Interviewer: The target is an ArnR1-like winged helix-turn-helix domain-containing protein from a Chlamydiota bacterium, possibly just one domain of it, and the binder is a nanobody.

Target sequence: MSQRKKSKEELYLLKLFKLSKSSAMDRYKLGNALGYHTKSVDTIVQTLTKNNFLKKDGDEVYLTELGLSLARSLLHD

Starting nanobody: QVQLVESGGGLVQAGGSLRLSCAASRRTSSIYFMAWFRQAPGKEREFVAKIEWNRGTTTYGDSVKGRFTISRDKGKNTVYLQMDSLKPEDTAVYYCAAVTLRTSSGTFYYNAYWGQGTQVTVSS

This is the structural model for those sequences.
Amino acid sequence: MSQRKKSKEELYLLKLFKLSKSSAMDRYKLGNALGYHTKSVDTIVQTLTKNNFLKKDGDEVYLTELGLSLARSLLHD
Amino acid sequence: QVQLVESGGGLVQAGGSLRLSCAASRRTSSIYFMAWFRQAPGKEREFVAKIEWNRGTTTYGDSVKGRFTISRDKGKNTVYLQMDSLKPEDTAVYYCAAVTLRTSSGTFYYNAYWGQGTQVTVSS
Repeated sequence: MSQRKKSKEELYLLKLFKLSKSSAMDRYKLGNALGYHTKSVDTIVQTLTKNNFLKKDGDEVYLTELGLSLARSLLHD
Repeated sequence: QVQLVESGGGLVQAGGSLRLSCAASRRTSSIYFMAWFRQAPGKEREFVAKIEWNRGTTTYGDSVKGRFTISRDKGKNTVYLQMDSLKPEDTAVYYCAAVTLRTSSGTFYYNAYWGQGTQVTVSS
């Protein structure tokens, strides 16, 4: 099966999954690990939160159960 | 957009069985996976089961492995949850979720849709 190119949102979500699974992580430290500037991180977090893949806790973010489910599917896709 | 209609909830005695259904009312090939979650009073929403739409690969939460079976009928855009050996601890509102994936000009877009929930009550 051919593998498609992943979006910034997918890469952000997968990086969070790989680094912390369900634990919270600072959203901008995570973005820095991917080379994303603050504005891009804000947009990515807003999109993922709107769909309930992430939740915010101050400057930190963590995967919801639905977000974990998406991350697992993306790894095996 | 995708609308999810859940059915099959109810009251059942411990040790019994129940089958939940969730139909996606919009006809689309963009479903990436469907899943069941549950929420008991005073508890956080818990993952129950997931099925990848095209591959059919299934994943289960630890508390339900061996007792629950997720399946799908792609022709009816419907996911099922067969719940066997039910325990009082399985009492919760069960929610169906669908995650869609669409592409536009090489960009991938995800959307999540939730059903209204269906109550499952397991009495001793």

Where does the nanobody sit?

Designer: On a hydrophobic patch formed by the target's Phe53, Leu66, Leu70 and Leu74, bordered by polar residues such as Arg4, Asn51, Ser69, Ser73 and Asp77. All three CDR loops and part of the framework make contact. Numbering runs sequentially along each chain, without an antibody scheme. Every structure and verdict here is computed, and none has been checked by experiment.

Interviewer: Each variant is compared with the working design, the best so far. What happens with Phe33Met, Glu52Leu and Ala112Ser in the nanobody?

Designer: That variant is inferior by the score. In CDR1, Phe33 lies against the target's Leu66, Ser69 and Leu70, whereas methionine reaches only Ser69. In CDR2, leucine cannot keep Glu52's hydrogen bond to target Ser73. Ser112 in CDR3 adds a bond to target Asn51 but leaves Phe53. The losses probably outweigh that gain.

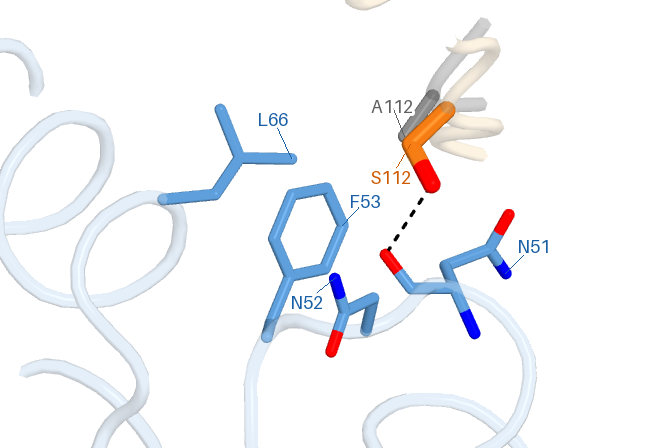
Ala112Ser near target Asn51, Asn52, Phe53 and Leu66, with the old side chain gray, the new one orange and target residues blue. Here and below, any dashes link polar atoms that lie close in one sampled model; the text goes by what most predictions agree on, which may be fewer bonds.

Interviewer: What about Ala97Trp, in CDR3?

Designer: It is far less likely to bind, by the model, which finds no convincing placement for it. Ala97 just grazes the target's Leu66, and I infer that there is too little room for tryptophan.

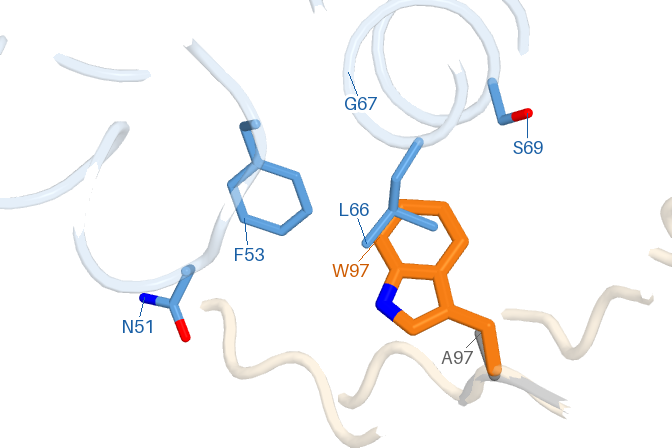
Ala97Trp, laid onto the earlier design's pose, near target Asn51, Phe53, Leu66 and Ser69.

Interviewer: And Phe108Arg, also in CDR3?

Designer: By the score it is far superior, and it becomes the working design. Phenylalanine simply rests against the target's Arg4. Arginine keeps that contact and adds a salt bridge to target Asp77. Despite the like charge of Arg4 nearby, a long polar side chain seems to suit this charged edge.

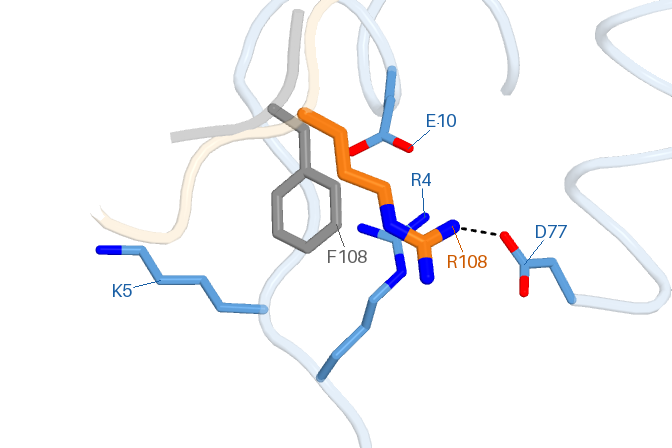
Phe108Arg beside target Arg4, Lys5, Glu10 and Asp77.

Interviewer: How do Phe33Leu and Val99Thr fare together?

Designer: The model makes binding far less likely, and gives no reliable pose. Phe33 covers the target's Leu66 and Leu70, while Val99 in CDR3 touches Phe53 and Leu66. Shrinking one and giving the other a hydroxyl plausibly disrupts the hydrophobic center, though either could be responsible.

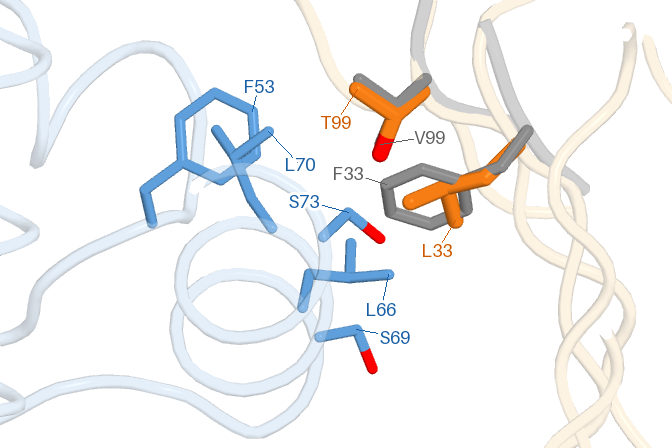
Phe33Leu and Val99Thr with target Phe53, Leu66, Ser69, Leu70 and Ser73.

Interviewer: Suppose Phe33Leu comes with Tyr32Asp and Arg55Tyr.

Designer: The result is far inferior by the score, with no trustworthy pose. Tyr32 in CDR1 packs against the target's Leu70 and Ser73 and hydrogen-bonds to Asp77, so aspartate would remove a ring and bring two negative charges together. Arg55 in CDR2 only brushes target His76. Phe33Leu has now featured in both of these setbacks, but never alone.

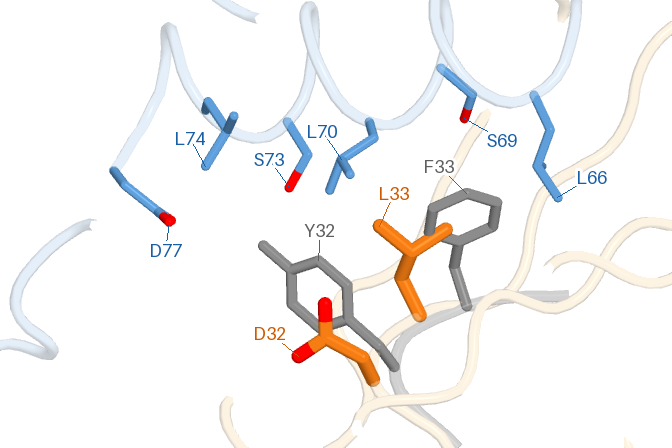
Tyr32Asp and Phe33Leu with target Leu66, Ser69, Leu70, Ser73, Leu74 and Asp77.

Interviewer: What do Leu101Val and Thr107Ile do in CDR3?

Designer: They make binding more likely, by the model, and both are carried forward. Position 101 has no lasting target contact either way. Ile107 settles against the target's Ser7, which threonine hardly reaches. Elsewhere, the nanobody's Phe33 gains target Ser73, while its Tyr110 lets go of Glu10. Closer packing may explain the gain, but neither mutation is isolated.

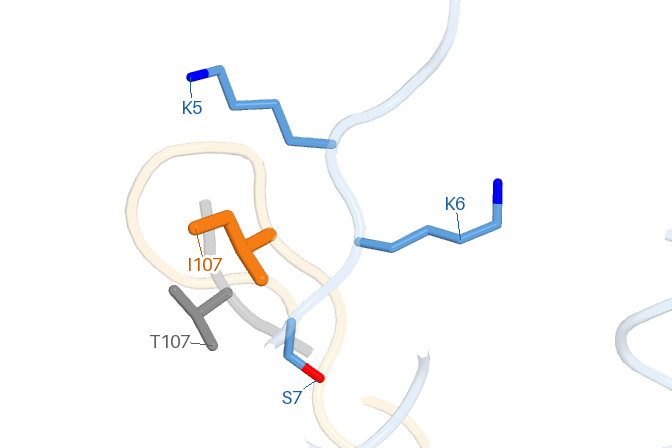
Thr107Ile beside target Lys5, Lys6 and Ser7.

Interviewer: What if the arginine is replaced, with Arg108Gln?

Designer: The score is about level, so arginine stays. Glutamine gives up the salt bridge to the target's Asp77, but it hydrogen-bonds to Arg4, still packs there and removes the like-charge pairing. The salt bridge thus appears replaceable by another polar contact.

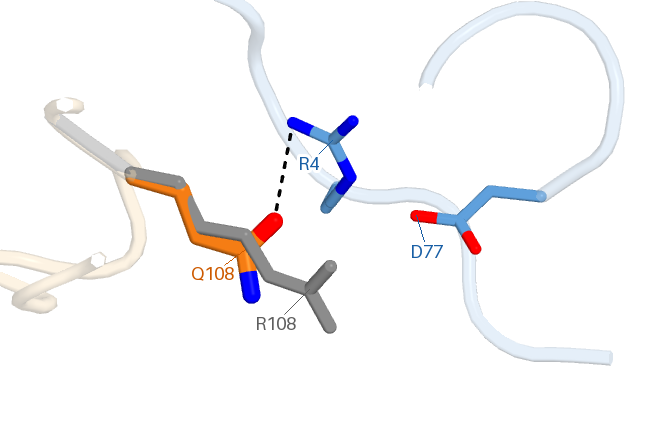
Arg108Gln with target Arg4 and Asp77.

Interviewer: And Val99Gly?

Designer: Far less likely to bind, by the model, with no dependable pose. This single mutation removes the side chain touching the target's Phe53 and Leu66. It probably leaves a cavity, and glycine may also loosen the loop.

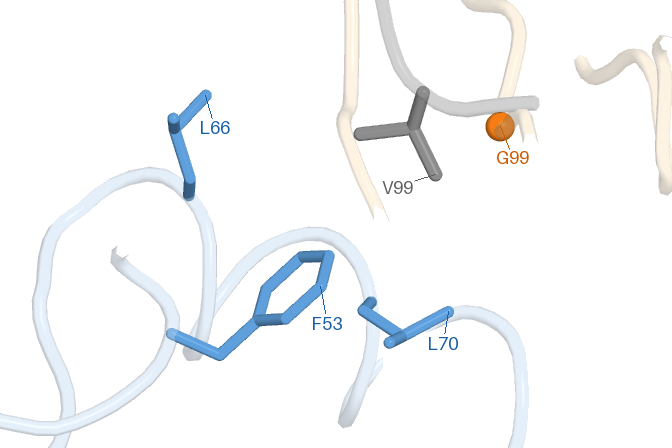
Val99Gly with target Phe53, Leu66 and Leu70.

Interviewer: Take Tyr32Phe, Ala97Glu and Arg108Lys together.

Designer: That combination is far inferior by the score, and the model cannot place it with confidence. Phe32 lacks the hydroxyl for bonding to the target's Asp77, Glu97 would bring a charge beside hydrophobic Leu66, and lysine shortens the reach at 108. I suspect the glutamate, but the effects cannot be separated.

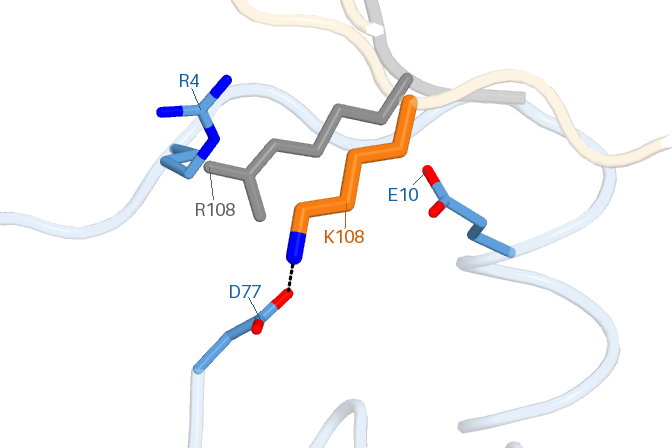
Arg108Lys with target Arg4, Glu10 and Asp77.

Interviewer: What comes of Thr57Ser, Asn111Ser and Ala112Gly?

Designer: A variant that is superior by the score, so all three join the working design. Ser111 hydrogen-bonds to the target's Asn51, which asparagine barely meets. Gly112 gives up alanine's packing on Asn51 and Phe53, but its backbone bonds to both Asn51's backbone and target Asn52. The nanobody's Ala97 also gains packing on Leu66, and its Ile107 on Lys5. Position 57 in CDR2 stays clear of the target. Perhaps the smaller residues let CDR3 lie closer.

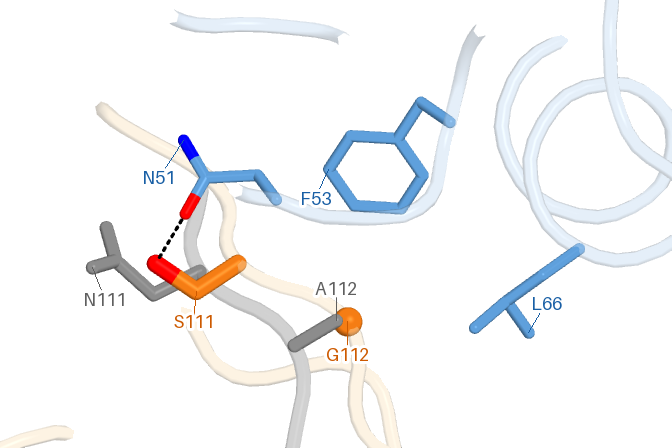
Ala112Gly and Asn111Ser near target Asn51, Phe53 and Leu66.

Interviewer: How about Arg108Tyr, Tyr109Ser and Gly112Ala?

Designer: By the model, they leave the nanobody far less likely to bind. Tyr108 rests on the target's Arg4 without a salt bridge, and Ser109 loses tyrosine's contact with Ser7. Ala112 regains Phe53 but drops the bond to Asn52, and neighboring Ser111 loses its bond to Asn51. Both ends of this CDR3 stretch lose contacts, so the cost may be shared.

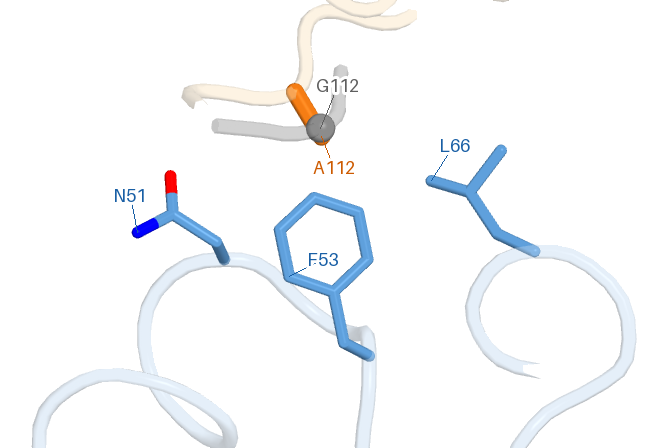
Gly112Ala near target Asn51, Phe53 and Leu66.

Interviewer: And Tyr32Gln with Gly112Pro?

Designer: The pair is inferior by the score. Gln32 hydrogen-bonds to the target's Ser73 and Asp77 but loses the ring's packing on Leu70 and Leu74. Proline, which has no backbone NH, packs against Asn51 and Phe53 without glycine's hydrogen bonds. The nanobody's Ser111 again loses Asn51.

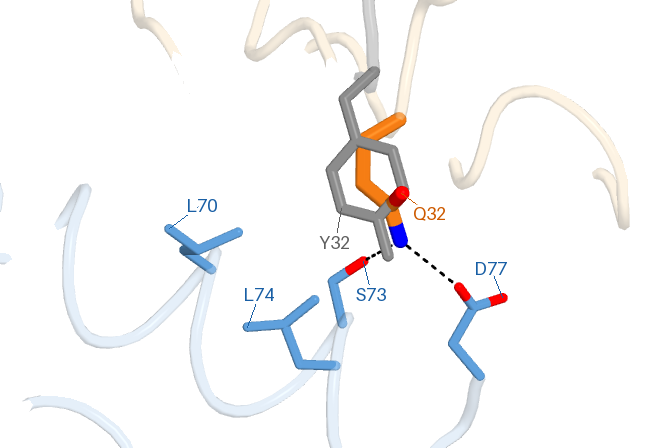
Tyr32Gln with target Leu70, Ser73, Leu74 and Asp77.

Interviewer: What does Arg108Gln do in the current working design?

Designer: It is about as likely to bind, by the model, and is not kept. Glutamine again trades the salt bridge with the target's Asp77 for a hydrogen bond to Arg4. The nanobody's Tyr110 loses its own bond to Arg4, with no evident net cost.

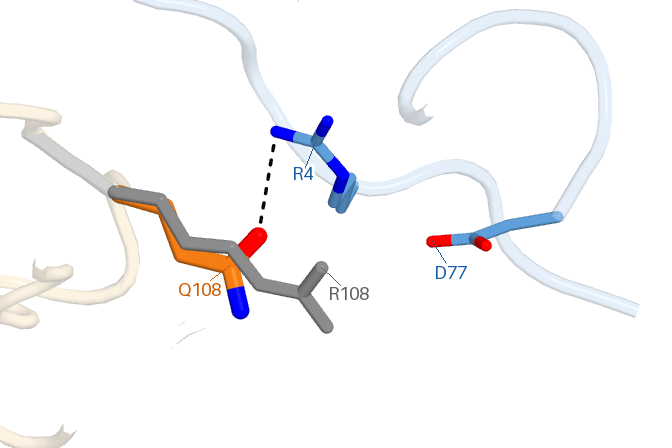
Arg108Gln beside target Arg4 and Asp77.

Interviewer: What about Gly106Lys and Tyr110Ile, in CDR3?

Designer: The score marks that variant as inferior. Tyr110 spans the target's Phe53, Leu70 and Leu74 and hydrogen-bonds to Arg4. Isoleucine keeps Phe53 and Leu70 and picks up Glu10, but loses Leu74 and the bond. Lys106 finds no steady partner, and adjacent Ile107 comes away from target Lys5 and Ser7, possibly because the loop shifts.

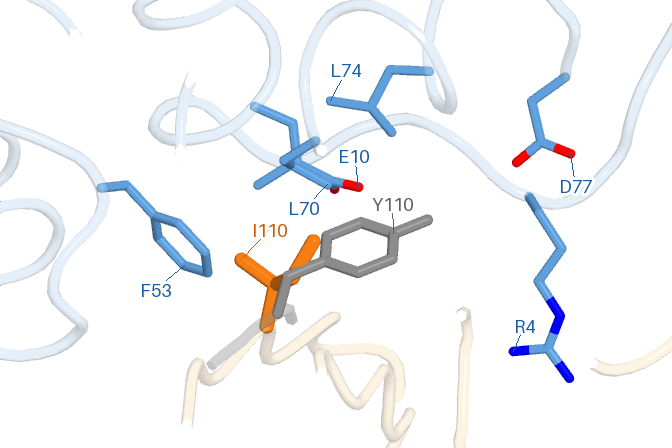
Tyr110Ile with target Arg4, Glu10, Phe53, Leu70, Leu74 and Asp77.

Interviewer: And Asn54Lys, Ser57Thr and Ile107Val?

Designer: The score is essentially unchanged, and the working design stands. The two CDR2 positions have no stable target contact before or after. Valine packs against the target's Lys5 and Ser7 as isoleucine does, so either branched hydrophobic side chain seems adequate.

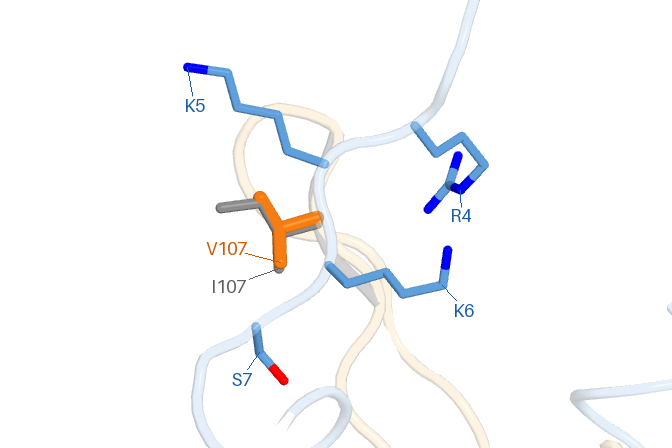
Ile107Val beside target Arg4, Lys5, Lys6 and Ser7.

Interviewer: What happens with Tyr32Phe, Phe33Tyr and Gly112Asn?

Designer: Binding becomes far less likely, by the model. Phe32 loses the target's Asp77 and Leu74. Tyr33 gains a hydrogen bond to Leu66's backbone but loses Leu70 and Ser73. Asn112 keeps a backbone bond to Asn51 and touches Leu66, while the nanobody's Ala97 and Val99 both lose that leucine. I read this as a disturbed hydrophobic center, without a single identifiable cause.

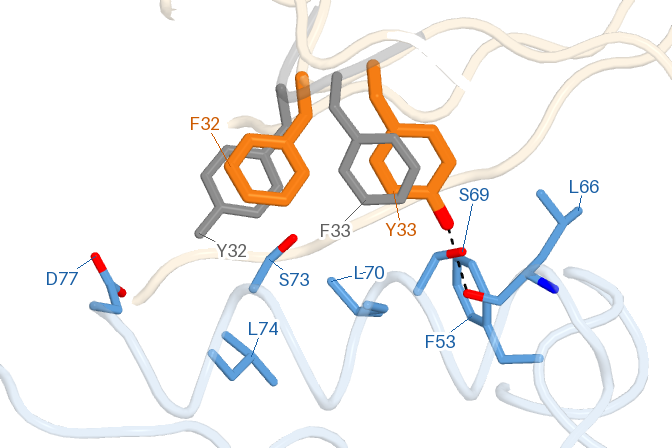
Phe33Tyr and Tyr32Phe with target Phe53, Leu66, Ser69, Leu70, Ser73, Leu74 and Asp77.

Interviewer: And Phe33Gln with Arg108Gly?

Designer: Inferior by the score. Gln33 hydrogen-bonds to the target's Ser69 and Ser73 but abandons Leu66 and Leu70, and framework Phe37 also loses Leu66. Gly108 has no salt bridge and only skims the region around target Arg4. The new polar contacts apparently cannot cover those losses.

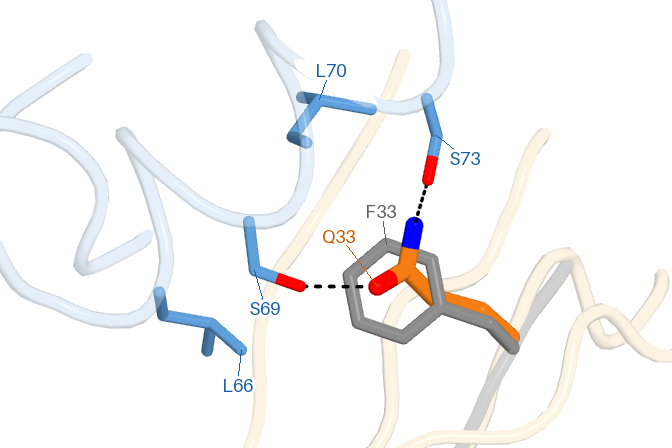
Phe33Gln with target Leu66, Ser69, Leu70 and Ser73.

Interviewer: Which design comes out best overall?

Designer: The one carrying Thr57Ser, Leu101Val, Thr107Ile, Phe108Arg, Asn111Ser and Ala112Gly. It is far more likely to bind than the starting nanobody, by the model, and its interface is predicted with confidence.

Final sequence: QVQLVESGGGLVQAGGSLRLSCAASRRTSSIYFMAWFRQAPGKEREFVAKIEWNRGSTTYGDSVKGRFTISRDKGKNTVYLQMDSLKPEDTAVYYCAAVTVRTSSGIRYYSGYWGQGTQVTVSS

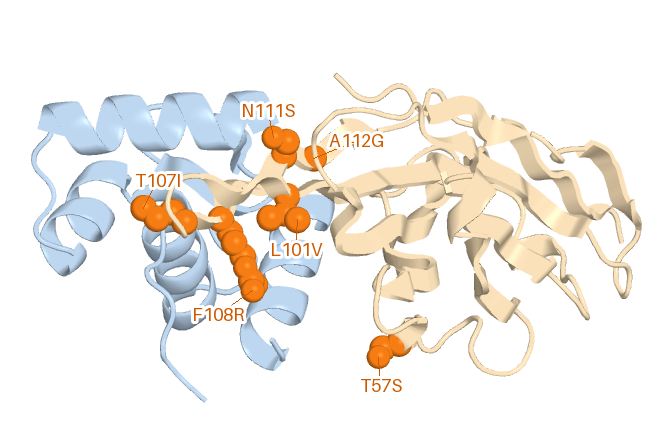
The whole final complex, with the target pale blue, the binder pale orange and side chains that differ from the start as orange spheres.

Interviewer: So what does this target want from a binder?

Designer: The predictions favor a well-covered hydrophobic patch. The nanobody's Tyr32, Phe33, Val99 and Tyr110 supply rings and a branched side chain over the target's Phe53, Leu66, Leu70 and Leu74, with framework Phe37 and Trp114 also against Leu66. The tyrosines additionally hydrogen-bond to target Asp77 and Arg4, while Lys50 and Glu52 in CDR2 bond to target Ser73.

Around that center, they favor arginine or glutamine at binder position 108, isoleucine or valine at 107, and small residues at 111 and 112, where serine and glycine bond to the target's Asn51 and Asn52.

They argue most directly against bulk at 97 and removing the side chain at 99. Replacing the rings at 32, 33 or 110, or enlarging Gly112, also looks unfavorable, although that evidence comes only from combined mutations.